Researcher: The target is a SpoIIAA-like protein from Desulfatibacillum: MGISLDMNEDIGILVVTYLPEPVTPNDLAKQRKMVADALSSSGIQKVLIDASSLLRFPPIVAALEHNEKIAADEKLKTIKYAVLCSSLGQDERSLETTGINRGIYLKCFSSRKDALSWLVEKQEK

The starting nanobody, numbered sequentially along its chain, is: EVQLVESGGGLVQPGGSLRLSCAASGYTSGISIMGWYRQAPGKGREFVAAIIDGEVEVYADSVKGRFTISRDNSKNTVYLQMNSLRAEDTAVYYCAAARGFDPDDRYWGQGTQVTVSS

Computed backbone of the complex, before any changes:
Amino acid sequence: MGISLDMNEDIGILVVTYLPEPVTPNDLAKQRKMVADALSSSGIQKVLIDASSLLRFPPIVAALEHNEKIAADEKLKTIKYAVLCSSLGQDERSLETTGINRGIYLKCFSSRKDALSWLVEKQEK
Amino acid sequence: EVQLVESGGGLVQPGGSLRLSCAASGYTSGISIMGWYRQAPGKGREFVAAIIDGEVEVYADSVKGRFTISRDNSKNTVYLQMNSLRAEDTAVYYCAAARGFDPDDRYWGQGTQVTVSS
């Protein structure tokens, strides 16, 4: 399994860390289940997706399908997501745009500090 | 092997101020989160504030606008400035430090009593 979870219920952040391996659609589905299960056992509303170690972004079709599944999930759709990437290219921006268009509160970053700062800001939307 | 020592607790009237300090010593390499928790008599330990990576401040809703967390990088010390204190802020305040978001790596101080009494 290519991810690890670290949860701090007091700070209110779940950190999902991807290993430096290719990410398959099955990996994304497992991530959704693991995250949903973790969130169901807590009051956490903020998730940091640390994808900074991935050698390449998941195939765009898989990423778009992932967003559709998040938007359809009663728990996952309410969460604020900061996605930390190694760079901000067209695929990362497409993930952001398609997520926002489906009502997902999501933003991509190439800086861990910026991702965390945005994530802990008071929600304005 | 991290030791955390709190100081600055005491008795104060409602509306008053106190400044807590927490000095970290020992093997402090890799500590990225430092913060404060509190425990009132008969209640569970409650998160108060944390500073992540020495820059990102997080506060519990009950203390936002009244409490400010800060860090002195040269001394491995964090501070909690507590203003506009209320009776419900009465608790033992504990410093905590962690090397990341993993709760198993947290270190705790001995606690310092803060009493807000009219």

Modeller: All structures and outcomes here are a model's predictions, plausible but untested by experiment.

Researcher: What does V58P/F101Y do? The binder's Val58, in CDR2, rests against target Ile11 and Val120, while Phe101, in CDR3, meets target Ile11, Ile13 and Val15.

Modeller: It is predicted to weaken binding, so the starting sequence remains the working design. The variant has no reliable pose. Proline may distort the backbone, or the added hydroxyl may suit the hydrophobic patch poorly.

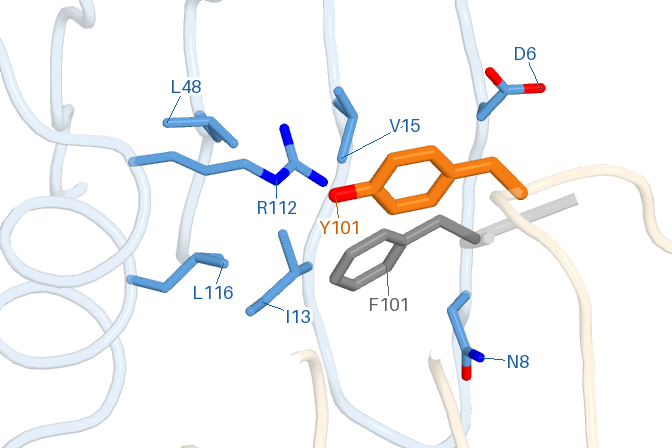
F101Y is overlaid on the earlier pose, with the old side chain gray, the new one orange, and target residues including Ile13, Val15 and Leu116 blue. These views use one predicted model apiece and draw its polar contacts as dashes; some don't hold up in repeat predictions, and the text doesn't count them.

Researcher: And E55W/V58L? This changes Val58 again, along with CDR2's Glu55, which forms a salt bridge to target Lys113.

Modeller: Predicted binding weakens, and neither mutation is kept. The binder's placement is uncertain, but both side chains grow, so crowding is one possible cause.

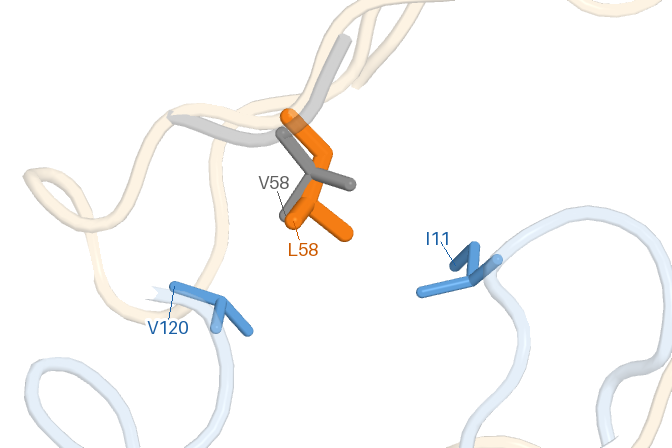
V58L is shown beside target Ile11 and Val120.

Researcher: What about R99F/D104S? Neither CDR3 residue makes a lasting contact with the target.

Modeller: This variant is predicted to strengthen binding and becomes the working design. Phe99 and Ser104 make no lasting contact either, so contacts don't explain the gain. An effect on the loop's shape is possible.

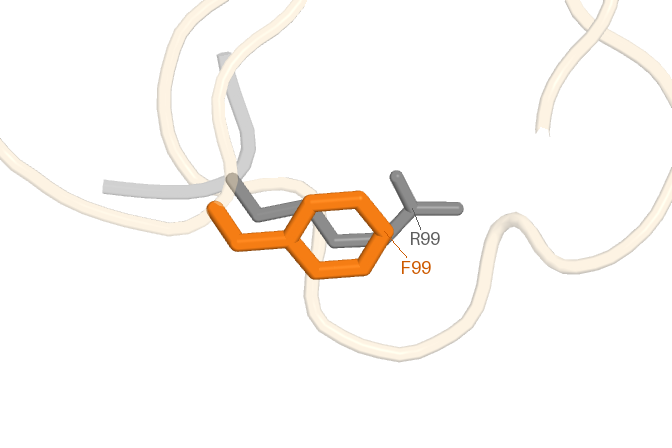
R99F is shown with no target residue near enough to draw.

Researcher: How does A98L/F101W fare? In CDR3, Ala98 has no consistent partner. Phe101 now lies against target Asp6, Asn8, Ile13 and Val15, with a backbone hydrogen bond to Asn8.

Modeller: Binding is predicted to strengthen, and both mutations carry forward. Leu98 just grazes target Asn8. Trp101 keeps the hydrogen bond and contacts target Asn8, Ile11, Ile13, Val15 and Leu116. Elsewhere, binder Glu55 loses its salt bridge, and binder Asp102 is no longer near the like charge of target Asp6. Broader hydrophobic coverage and less repulsion may help, but neither mutation can take the credit alone.

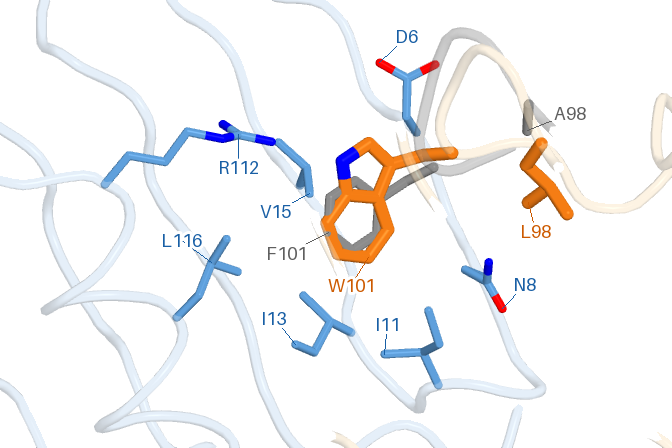
A98L/F101W is shown with target Asn8, Ile11, Ile13, Val15 and Leu116.

Researcher: What happens with W101F/P103L? It shrinks the ring on that patch and replaces CDR3's Pro103, which leans on target Asn8.

Modeller: Predicted binding is about the same, so the working design stays. Phe101 keeps the backbone hydrogen bond but loses target Ile11 and Leu116. Leu103 touches target Asn8 and Asp10, and binder Asp102 again approaches target Asp6. The changes may be minor or may cancel.

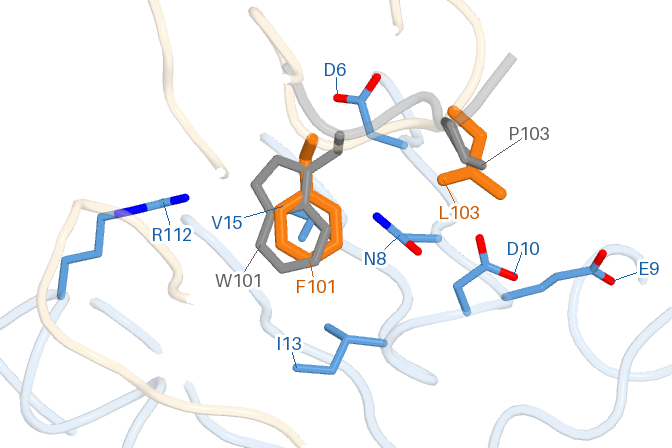
W101F/P103L is shown with target Asp6, Asn8, Asp10, Ile13 and Val15.

Researcher: And V56I/P103Y? Val56, in CDR2, sits against target Leu116 and Val120, and Pro103 against target Asn8.

Modeller: The pair is predicted to weaken binding and is dropped. Ile56 adds contacts with target Lys113 and Ser117, while Tyr103 leaves Asn8 and hydrogen-bonds to target Asp10. Binder Glu55 regains its salt bridge, but binder Asp102 sits near target Asp6. Crowding by the larger side chains may outweigh the added contacts.

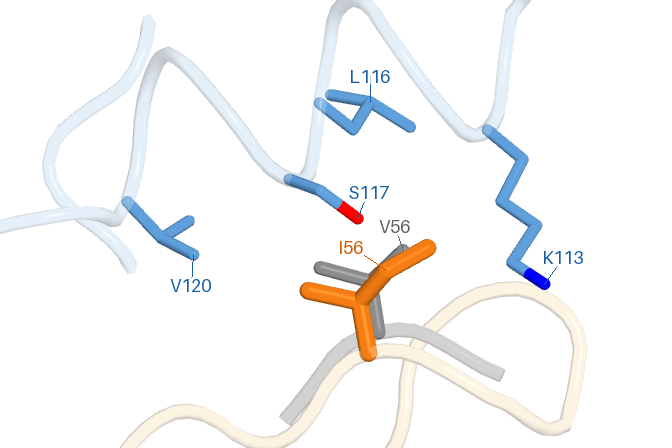
V56I is shown among target Lys113, Leu116, Ser117 and Val120.

Researcher: What of E57F/W101S? CDR2's Glu57 only brushes target Val120, whereas Trp101 covers the patch around target Ile13.

Modeller: This is predicted to weaken binding greatly, and the working design stands. No dependable pose emerges. Serine probably leaves the hydrophobic patch uncovered, although Phe57 could contribute.

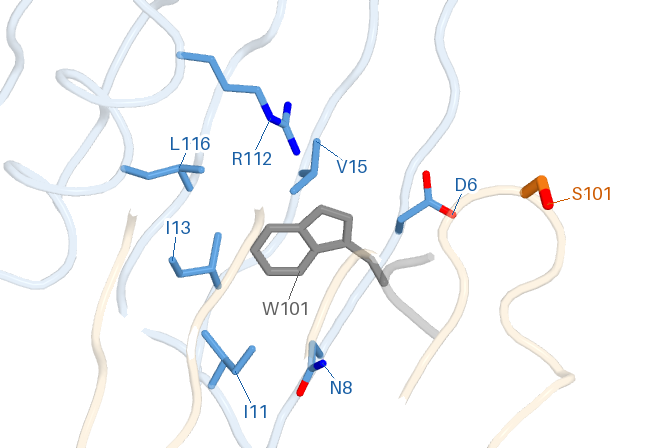
W101S is overlaid on the earlier pose near target Ile11, Ile13, Val15 and Leu116.

Researcher: How about E57T/W101F, starting from those same contacts?

Modeller: The prediction is essentially unchanged binding, and the variant is not adopted. Thr57 still skims target Val120. Phe101 keeps the backbone hydrogen bond and most of the patch, apart from target Leu116, while binder Asp102 nears target Asp6. A smaller aromatic ring seems sufficient.

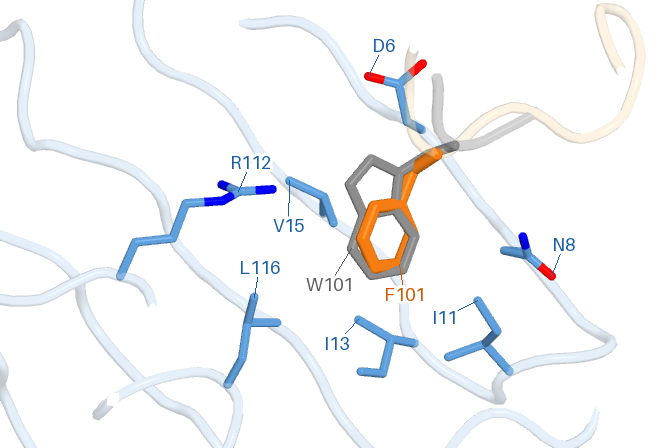
W101F is shown with target Asn8, Ile11, Ile13, Val15 and Leu116.

Researcher: What does I52F/V56L do? In CDR2, Ile52 contacts target Ile11, and Val56 contacts target Leu116 and Val120.

Modeller: Predicted binding weakens sharply, so both are discarded. The model cannot place this variant with confidence. The original side chains may already fit closely, leaving little room for larger ones.

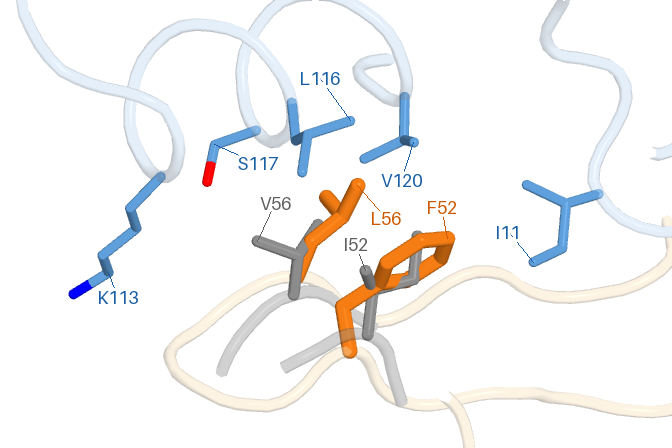
I52F/V56L is overlaid on the earlier pose beside target Ile11, Leu116 and Val120.

Researcher: And E55N/V58M? Glu55 lies along target Lys113, and Val58 meets target Ile11 and Val120.

Modeller: Together they are predicted to weaken binding considerably, and the working design is retained. Asn55 and Met58 touch the same partners as before, so the contacts offer no explanation. Long, flexible methionine may fit less well than compact valine.

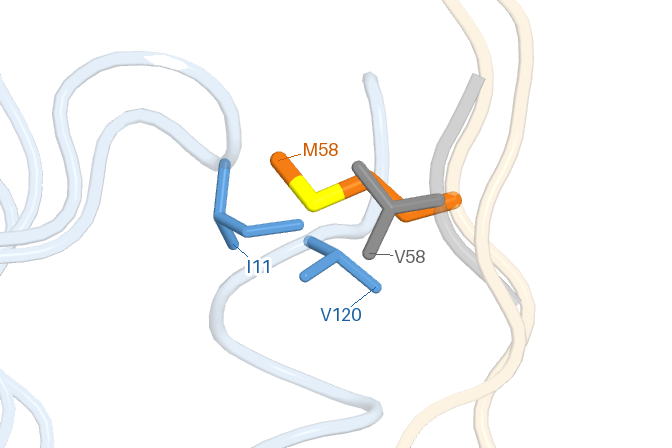
V58M is shown beside target Ile11 and Val120.

Researcher: What comes of I52W/P103V? The binder's Ile52 rests on target Ile11, and its Pro103 on target Asn8.

Modeller: Binding is predicted to weaken greatly, so neither mutation stays. With no trustworthy pose, the new contacts are unknown. Both variants with an aromatic residue at position 52 fare badly, which suggests limited space there, though each carries a second mutation.

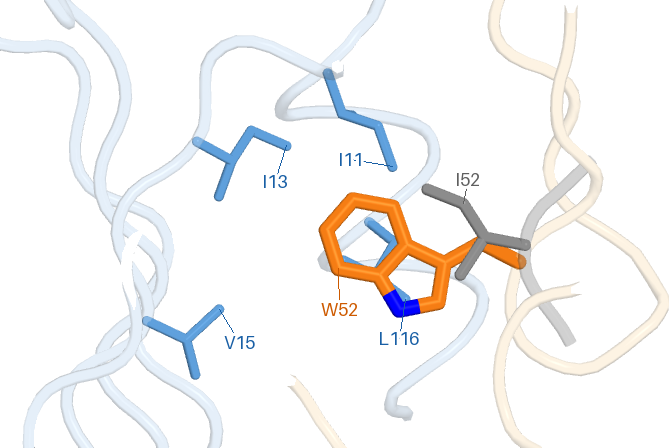
I52W is shown with target Ile11, Ile13, Val15 and Leu116.

Researcher: What about E55N/Y59S? Glu55 again starts against target Lys113, and CDR2's Tyr59 has no persistent target contact.

Modeller: This combination is predicted to strengthen binding and becomes the working design. Asn55 still meets target Lys113, and Ser59 gains no stable partner, so the reason is unclear. Because E55N is tolerated here, V58M is the likelier cause of the loss with E55N/V58M.

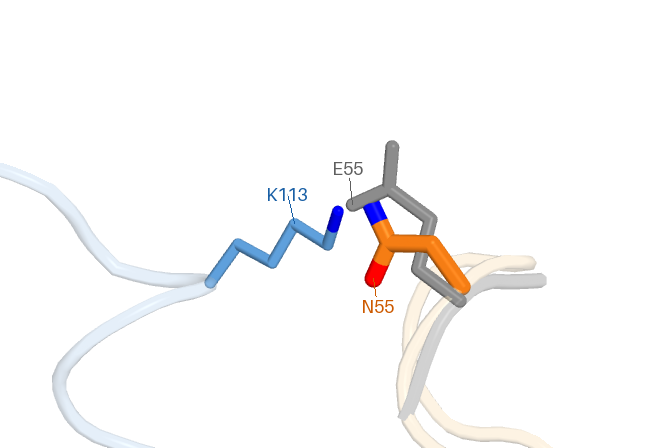
E55N is shown with target Lys113.

Researcher: How does N55A/D102S compare? Asn55 lies against target Lys113, and CDR3's Asp102 only grazes target Met7.

Modeller: Predicted binding holds level, and the working design is unchanged. Ala55 and Ser102 keep the same contacts. Apparently neither the amide at 55 nor the charge at 102 is essential.

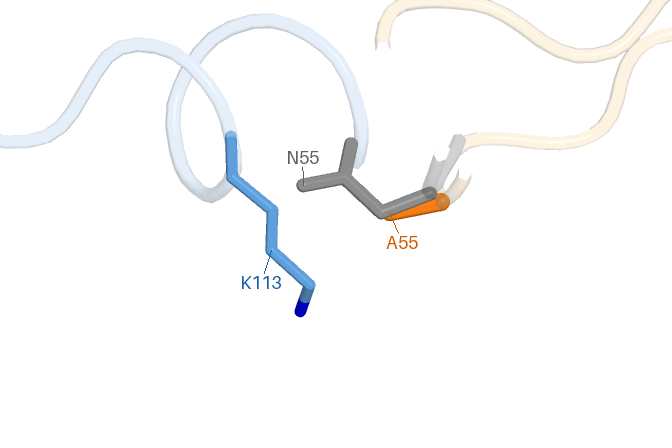
N55A is shown beside target Lys113.

Researcher: And D102L/P103M? Asp102 has that faint contact with target Met7, while Pro103 leans on target Asn8.

Modeller: The pair is predicted to weaken binding sharply and is set aside. Leu102 merely brushes target Asp6 and Met7, and Met103 meets target Asp10 instead of Asn8. Binder Trp101 loses two interactions it has in the working design, a contact with target Met7 and a hydrogen bond to the backbone of target Ile13. Binder Arg106 also loses its salt bridge to target Asp10. The mutations may shift CDR3 and dislodge these neighbours.

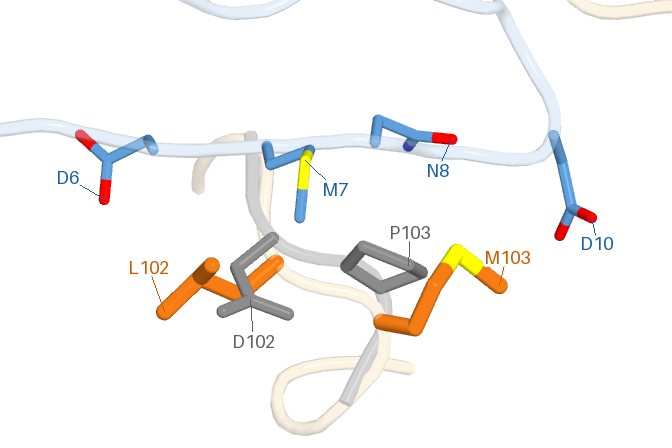
D102L/P103M is shown with target Asp6, Met7, Asn8 and Asp10.

Researcher: What does W101F/D102S do? Trp101 now spans target Asp6, Met7, Asn8, Ile11, Ile13, Val15 and Leu116, with its hydrogen bonds to Asn8 and Ile13. Asp102 skims target Met7.

Modeller: Little change in binding is predicted, so the working design stands. Phe101 keeps target Asp6, Asn8, Ile13 and Val15 and the backbone bond to Asn8, but loses the bond to Ile13. Ser102 still just reaches Met7. Again, phenylalanine seems to cover enough of the patch.

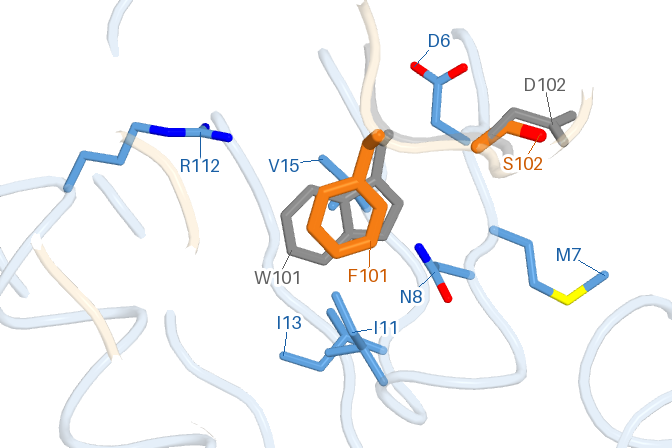
W101F/D102S is shown with target Asp6, Met7, Asn8, Ile13 and Val15.

Researcher: And D53S/R106I? CDR2's Asp53 forms a salt bridge with target Arg112, and CDR3's Arg106 forms one with target Asp10.

Modeller: This is predicted to weaken binding greatly, and it is not kept. The binder's position is uncertain. Neither new side chain can form a salt bridge, so one or both charge pairs probably matter.

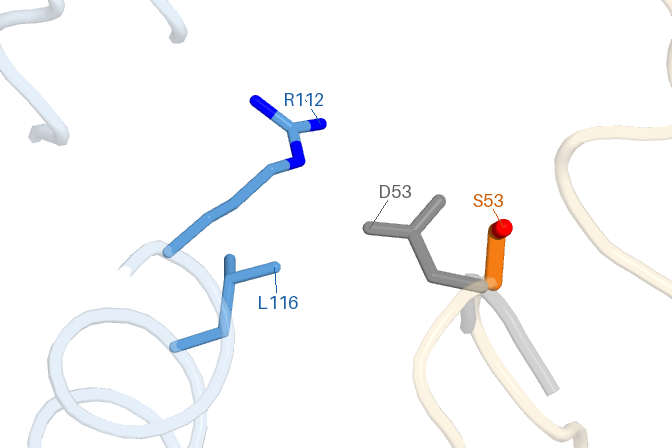
D53S is overlaid on the earlier pose near target Arg112 and Leu116.

Researcher: Which design comes out best overall?

Modeller: The one carrying E55N/Y59S/A98L/R99F/F101W/D104S. It is predicted to bind far more strongly than the starting nanobody, with moderate confidence in the modelled interface. Its sequence is: EVQLVESGGGLVQPGGSLRLSCAASGYTSGISIMGWYRQAPGKGREFVAAIIDGNVEVSADSVKGRFTISRDNSKNTVYLQMNSLRAEDTAVYYCAALFGWDPSDRYWGQGTQVTVSS

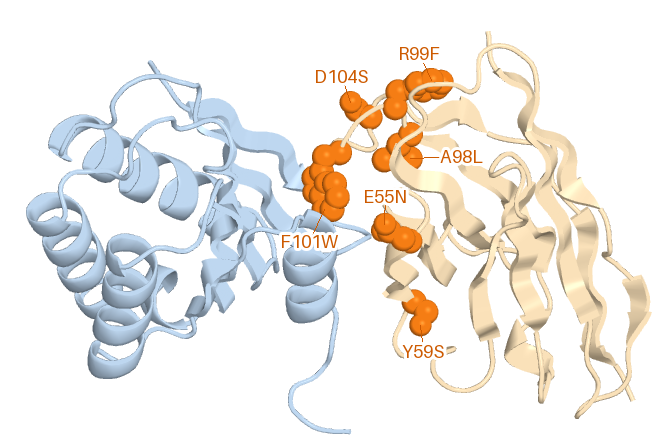
The whole final complex is shown with the target pale blue, the binder pale orange, and the side chains that differ from the start as orange spheres.

Researcher: What does this target want from a binder?

Modeller: The predictions favor tryptophan or phenylalanine at binder position 101, covering target Ile13 and Val15 with a backbone hydrogen bond to target Asn8. They also favor compact, branched hydrophobic residues in CDR2, where Ile52, Val56 and Val58 together meet target Ile11, Leu116 and Val120. Complementary charges complete the site, with binder Asp53 facing target Arg112 and binder Arg106 facing target Asp10. Binder Ile33 also touches Ile11, and framework Tyr37 and Phe47 meet Asp10, though no variant tests them.

Position 55 accepts asparagine or alanine and seems not to need a salt bridge. At 103, proline and leucine both preserve contact with target Asn8. Since every variant pairs two mutations, individual blame is tentative, but the predictions argue against enlarging 52 or 56, replacing Val58, putting a small polar residue at 101, combining Leu102 with Met103, or removing both salt bridges.